The target is a DUF2158 domain-containing protein from Hymenobacter montanus.

Target sequence: MTMFAVGDTVKLKSGSPVMTVAEVEGDEVVCIWFDKSQQNKQRFPAATLIKNKPRTGSSTIVPIRPPSRHSY

Starting minibinder: MNSKEKKKAALLAARDRAKELMPDASPEIIDAVGEIIEENPDRAVEGLKRLIAKAPTRKDKENLIGMNALIAQVLEELDD

The predicted pose of the binder on its target:
Amino acid sequence: MTMFAVGDTVKLKSGSPVMTVAEVEGDEVVCIWFDKSQQNKQRFPAATLIKNKPRTGSSTIVPIRPPSRHSY
Amino acid sequence: MNSKEKKKAALLAARDRAKELMPDASPEIIDAVGEIIEENPDRAVEGLKRLIAKAPTRKDKENLIGMNALIAQVLEELDD
């Protein structure tokens, strides 16, 4: 079971725009997202969600090339 | 025209749109969101998570969550 927190970005496993966790209630997660300036809010089972980009900014440590850090 | 400055401008525009959608958002939270974007636009979602945790009222928390959602969507568009 993936742990979610308020403010996490998530997507549906089946595919969706990015959403933000507004509330976590047991096995259900309340998510919000915007569609043409309209706020949408819906509850999803936690099992249907995955975190969108589990880490921000860490993709630059790929060792295939000298990434953003020469001293590393 | 660097990509970080362009991202910052887009996120500040997203904050301004969020202000229109959430007109009862306090000036204090609007300013705090702006400071987070200016500090590091690449980590704005992470900064807003901390601000949400410290929100003084439930209404401010709800407004911050909505602003974070708009900012996250803009970041997703820019990373594409």

Every structure and outcome here is computed, not measured in an assay.

How does E35R+E39K+N40D compare with the starting design, our first incumbent? None of these binder residues touches the target steadily. The mutant is predicted to roughly match it, so the incumbent stays. The replacements also make no steady contact, and binder Asp79 loses its salt bridge to target Lys53 at no evident cost.

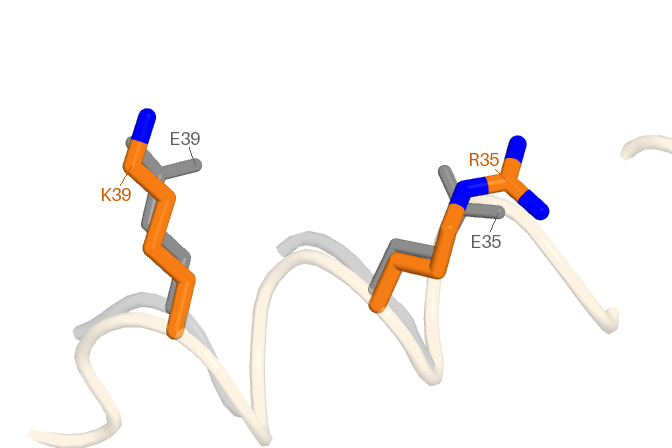
E35R and E39K, with old side chains gray and new ones orange; target residues, blue in close-ups, are too distant to appear. Throughout, dashed lines are the polar contacts of just the one model drawn; only those that persist from model to model count as bonds in the text.

Binder Lys8 and Glu39 have no steady partners, while Val45 grazes the target's Gly7 and Thr9. True or false: would K8I+E39K+V45T favor binding? True, by prediction, and it becomes the incumbent. Only Thr45 reaches the target, resting against its Thr9. Binder Asn68 shifts its hydrogen bond from the target's Gly7 backbone to Thr20, which also bonds to the backbone of binder Ala69. That rearrangement may help, though this mutant cannot separate the substitutions.

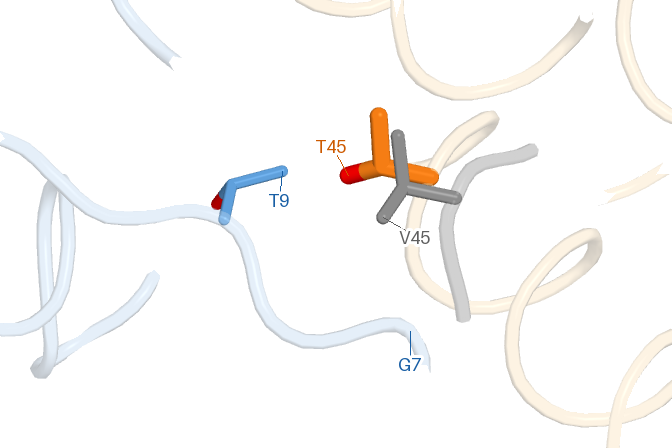
V45T beside target Gly7 and Thr9.

Would L21A+A69S+Q73I lose grip? Binder Leu21 lies against target Phe34 and Ser37, and Ala69 against target Ile32 and Phe34. Binder Gln73 touches target Val18 and Phe34 and hydrogen-bonds to the latter's backbone. Yes, the modelled grip loosens. Ser69 adds hydrogen bonds to target Thr20 and Ile32, but both it and Ile73 lose Phe34, while Ala21 loses Ser37. The new polar contacts may not repay the losses around that aromatic residue.

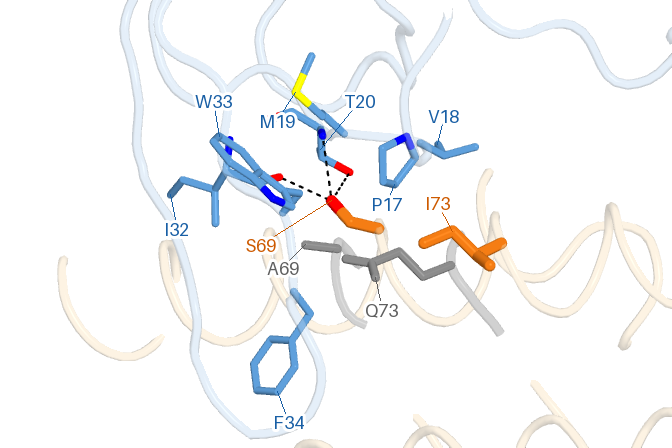
A69S and Q73I near target Val18, Thr20, Ile32 and Phe34.

Binder Glu76 forms a salt bridge with target Lys11 and leans on Val18. How does E76D compare? It probably matches the incumbent, which stays. The shorter acid keeps both interactions, which likely offsets binder Ala72 slipping off target Val18.

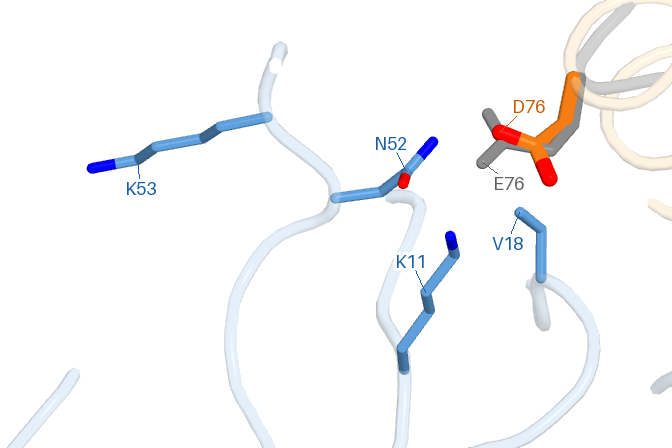
E76D near target Lys11, Val18, Asn52 and Lys53.

True or false: would L21S+K49R+Q73E favor binding? Leu21 and Gln73 both touch target Phe34, while binder Lys49 lies against target Gly7 and pairs with Asp8. False; predicted binding is far worse. No reliable bound arrangement emerges, so contacts cannot explain it. Putting a small polar group and a charge beside an aromatic ring is one plausible cause.

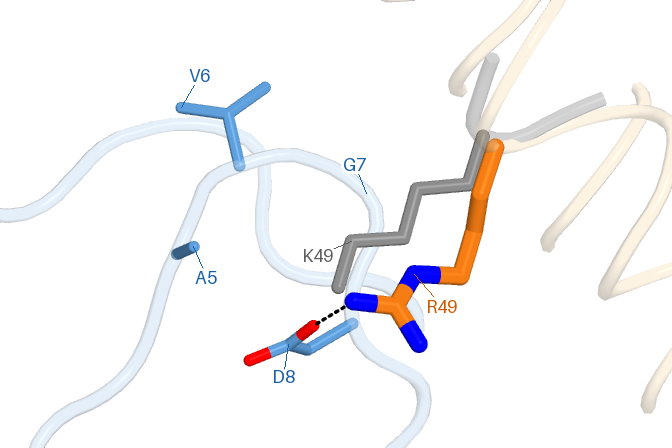
K49R with target Ala5, Val6, Gly7 and Asp8.

Binder Thr45 rests on target Thr9. Would reverting it with T45V cost grip? Yes, the predicted grip loosens. Valine still touches that residue, but binder Asn68 swings back to the target's Gly7 backbone, and the hydrogen bonds to target Thr20 disappear. The two side chains are similar in shape, so threonine's hydroxyl appears to matter, perhaps by influencing how its neighbors settle.

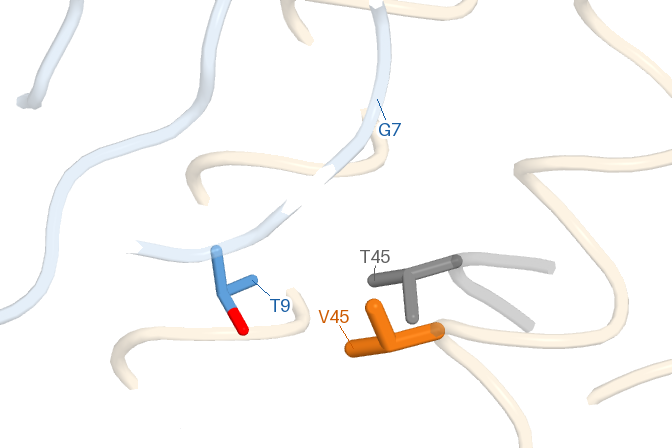
T45V beside target Gly7 and Thr9.

What does M1S do to a binder whose opening methionine has no steady target contact? It probably outperforms the incumbent, and takes its place. Serine makes no steady contact either, so the interface does not explain the gain.

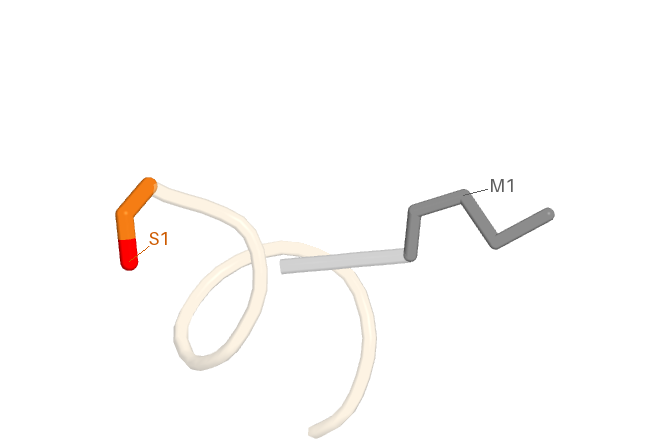
M1S, with the old binder overlaid on the new pose and no target residue near enough to draw.

True or false: would E28K+T45V+Q73L favor binding? Binder Glu28 has no steady partner, Thr45 meets target Thr9, and Gln73 bonds to the target's Phe34 backbone. False; it is expected to bind far worse. Lys28 gains no partner, Val45 and Leu73 only brush the target, and binder Asn68 again loses its bond to target Thr20. T45V already hurts alone, and leucine's inability to hydrogen-bond through its side chain may deepen the loss.

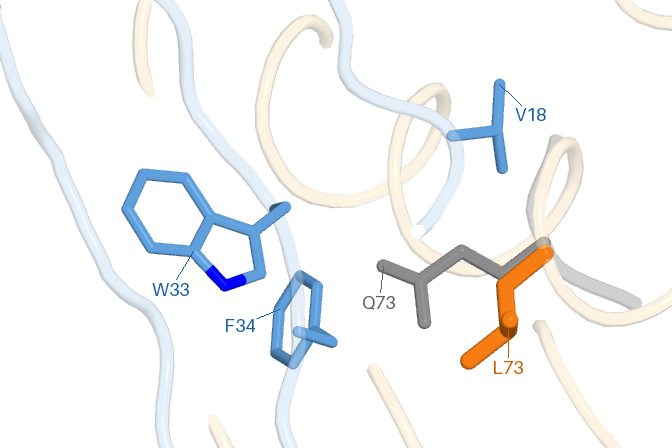
Q73L near target Val18, Trp33 and Phe34.

Binder Leu70 touches target Phe34, Glu76 pairs with target Lys11, and Asp79 skims target Lys53. Would L70F+E76S+D79S lose grip? Yes, the computed grip is far looser. Phe70 keeps its contact and Ser76 touches target Val18, but the salt bridge is gone and Ser79 has no partner. Binder Ala72 and Gln73 leave target Val18, and Asn68 loses its bond to target Thr20. The bulkier ring or the lost acids could be disturbing how this helix sits.

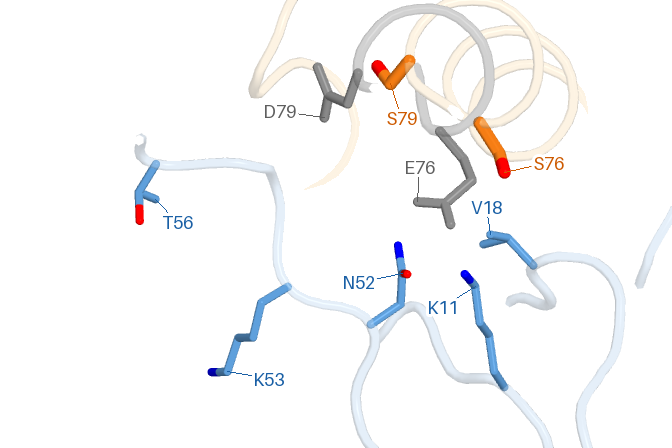
E76S and D79S near target Lys11, Val18 and Lys53.

How does E46Q fare, given that binder Glu46 just brushes target Arg55? It probably matches the incumbent and is not kept. Glutamine makes no steady contact, suggesting that this fringe pairing contributes little.

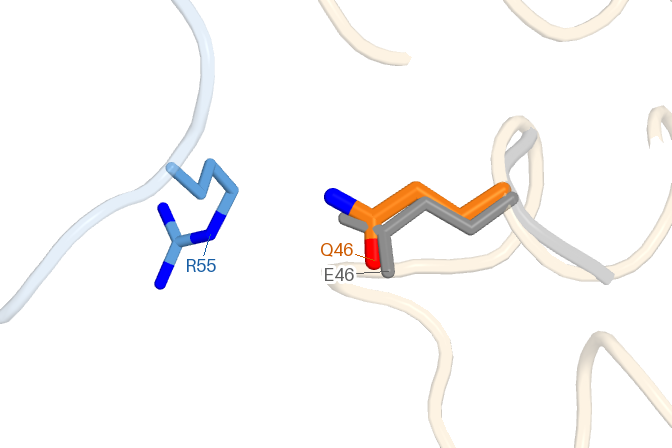
E46Q near target Arg55.

Binder Arg17 hydrogen-bonds to the target's Lys36 backbone, Ile65 nestles against target Val6 and Ala22, and Ala72 meets target Val18. True or false: would R17Q+I65H+A72I favor binding? False; the prediction is far worse. Gln17 loses the bond, Ile72 keeps its contact, and His65 trades target Val6 for Thr20 and Ile32. The binder shifts, breaking its Thr45 contact and Lys49 salt bridge. Larger side chains at 65 and 72 may pry it out of position.

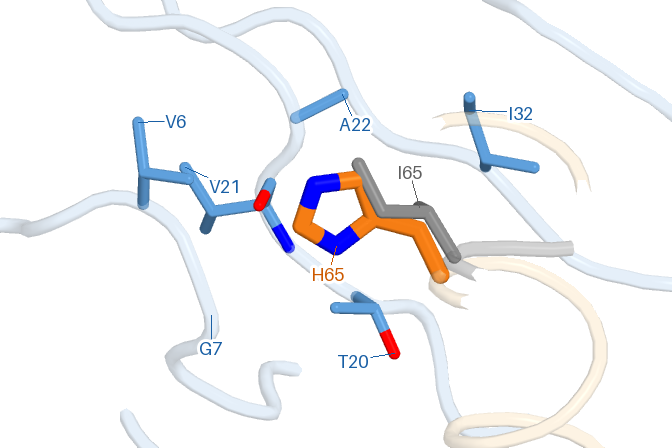
I65H near target Val6, Thr20, Ala22 and Ile32, with the old binder overlaid on the new pose.

Would K49H+I65H+Q73I lose grip? The original residues engage the target's Asp8, its Val6 and Ala22, and its Phe34 backbone, respectively. Yes, the predicted grip is far weaker, and no dependable pose is found. There are no contacts to inspect, but a mostly neutral histidine is a poor stand-in for either lysine's charge or isoleucine's greasy surface, and Ile73 has no amide to bond with.

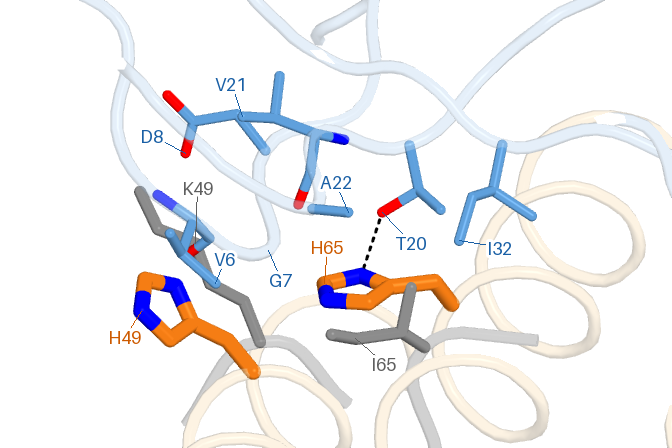
I65H and K49H near target Val6, Gly7, Asp8 and Ala22.

Binder Glu76 still pairs with target Lys11. How does E76Q compare? It is predicted to roughly equal the incumbent, which stays. Glutamine only grazes target Lys11, Val18 and Asn52. The salt bridge thus seems dispensable, and its loss alone is unlikely to explain the L70F+E76S+D79S result.

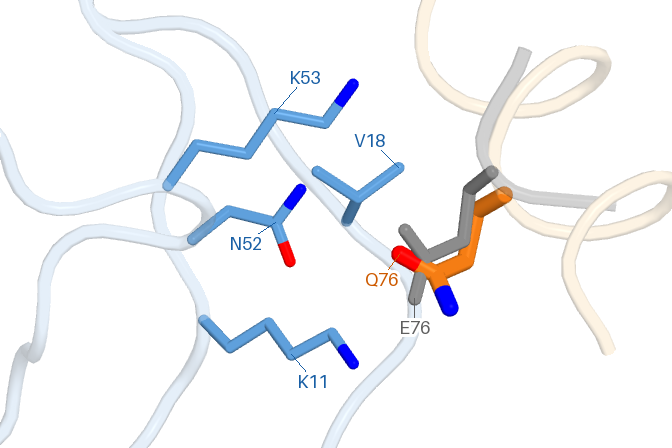
E76Q near target Lys11, Val18 and Asn52.

True or false: would I8V+G66M+N68T favor binding? Binder Ile8 has no steady partner, Gly66 skims target Phe34, and Asn68 bonds to target Thr20. False; predicted binding is about unchanged, and the incumbent stays. Val8 remains out of contact, Met66 covers target Ile32 and Phe34, and Thr68 touches target Thr20 without the hydrogen bond. Added packing may balance the lost bond.

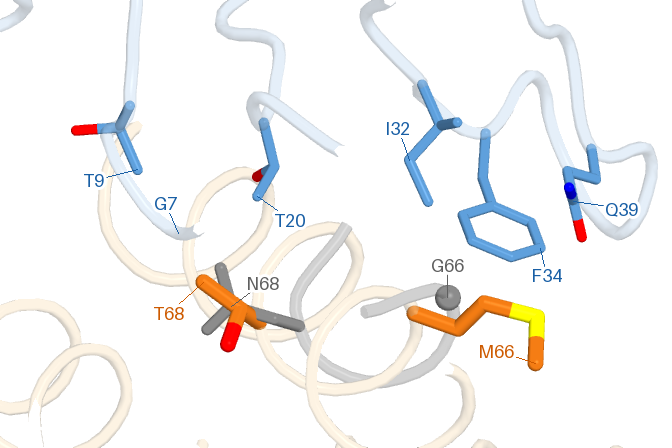
N68T and G66M near target Thr20, Ile32 and Phe34.

Binder Leu21 touches target Phe34 and Ser37, Asn68 bonds to target Thr20, and Asp80 has no steady partner. Would L21I+N68Q+D80L lose grip? No, the modelled grip stays about the same, and so does the incumbent. Ile21 keeps both contacts and Leu80 gains none. Gln68 touches target Thr9 and Thr20 and bonds to the Gly7 backbone, apparently an even trade.

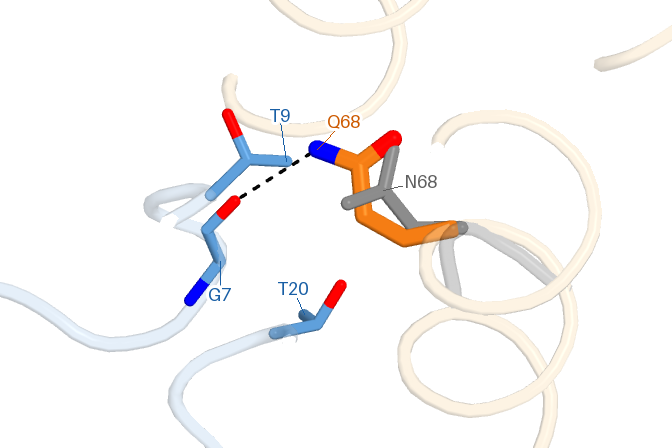
N68Q near target Gly7, Thr9 and Thr20, with the old binder overlaid on the new pose.

How does G66N+N68T+D80H compare? Binder Gly66 grazes target Phe34, Asn68 bonds to target Thr20, and Asp80 has no steady contact. The mutant probably outperforms the incumbent, and replaces it. Asn66 lies against target Phe34 and hydrogen-bonds to the target's Gln39. Thr68 touches target Thr20, whose bonds to binder residues 68 and 69 are gone, and His80 stays out of contact. Since N68T also appears in an even result, Asn66 is a tempting explanation, but it is never tested alone.

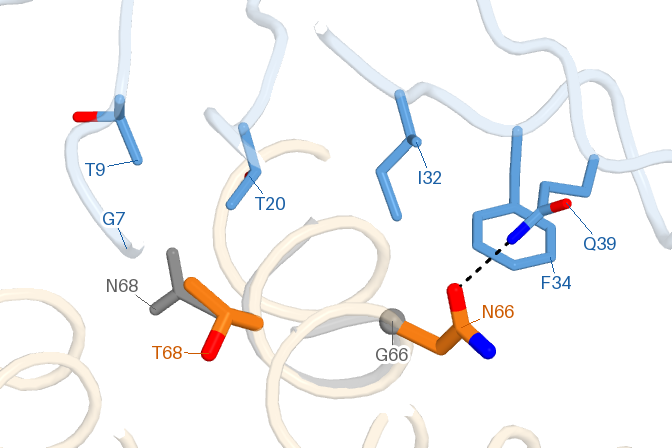
N68T and G66N near target Thr20, Phe34 and Gln39.

This mutant is the best overall. It carries M1S+K8I+E39K+V45T+G66N+N68T+D80H and has a confidently modelled interface, with predicted binding far better than the starting design's.

Final sequence: SNSKEKKIAALLAARDRAKELMPDASPEIIDAVGEIIEKNPDRATEGLKRLIAKAPTRKDKENLINMTALIAQVLEELDH

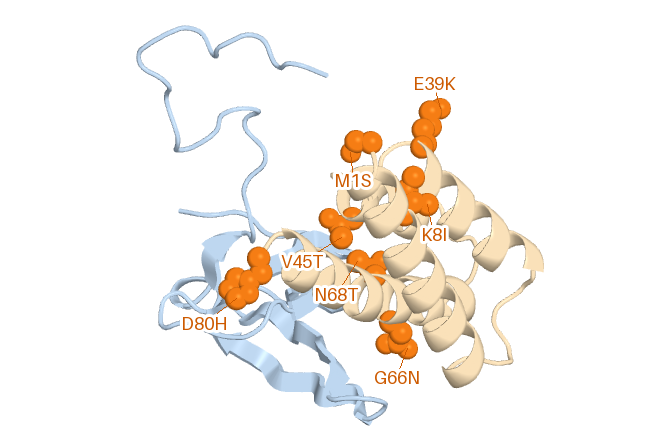
The final complex, with the target pale blue, the binder pale orange, and side chains that differ from the start as orange spheres.

The predictions favor a binder whose fourth helix lies across the target's strands, covering Val18, Thr20, Ile32 and especially Phe34. On the binder, that means nonpolar Ile65 and Leu70, small Ala69 and Ala72, and leucine or isoleucine at 21 on the first helix. Well-placed polar groups complete the fit: Gln73 to the target's Phe34 backbone, Asn66 to its Gln39, and Lys49 to its Asp8. Threonine beats valine at binder position 45, the only interface gain confirmed by a single substitution.

Binder position 68 appears to accept asparagine, glutamine or threonine, and 76 takes glutamate, aspartate or glutamine. The predictions argue against replacing Gln73 or Lys49, putting histidine at 65, shrinking Leu21, or enlarging residues 69, 70 and 72, though each of these warnings rests on mutants with several substitutions.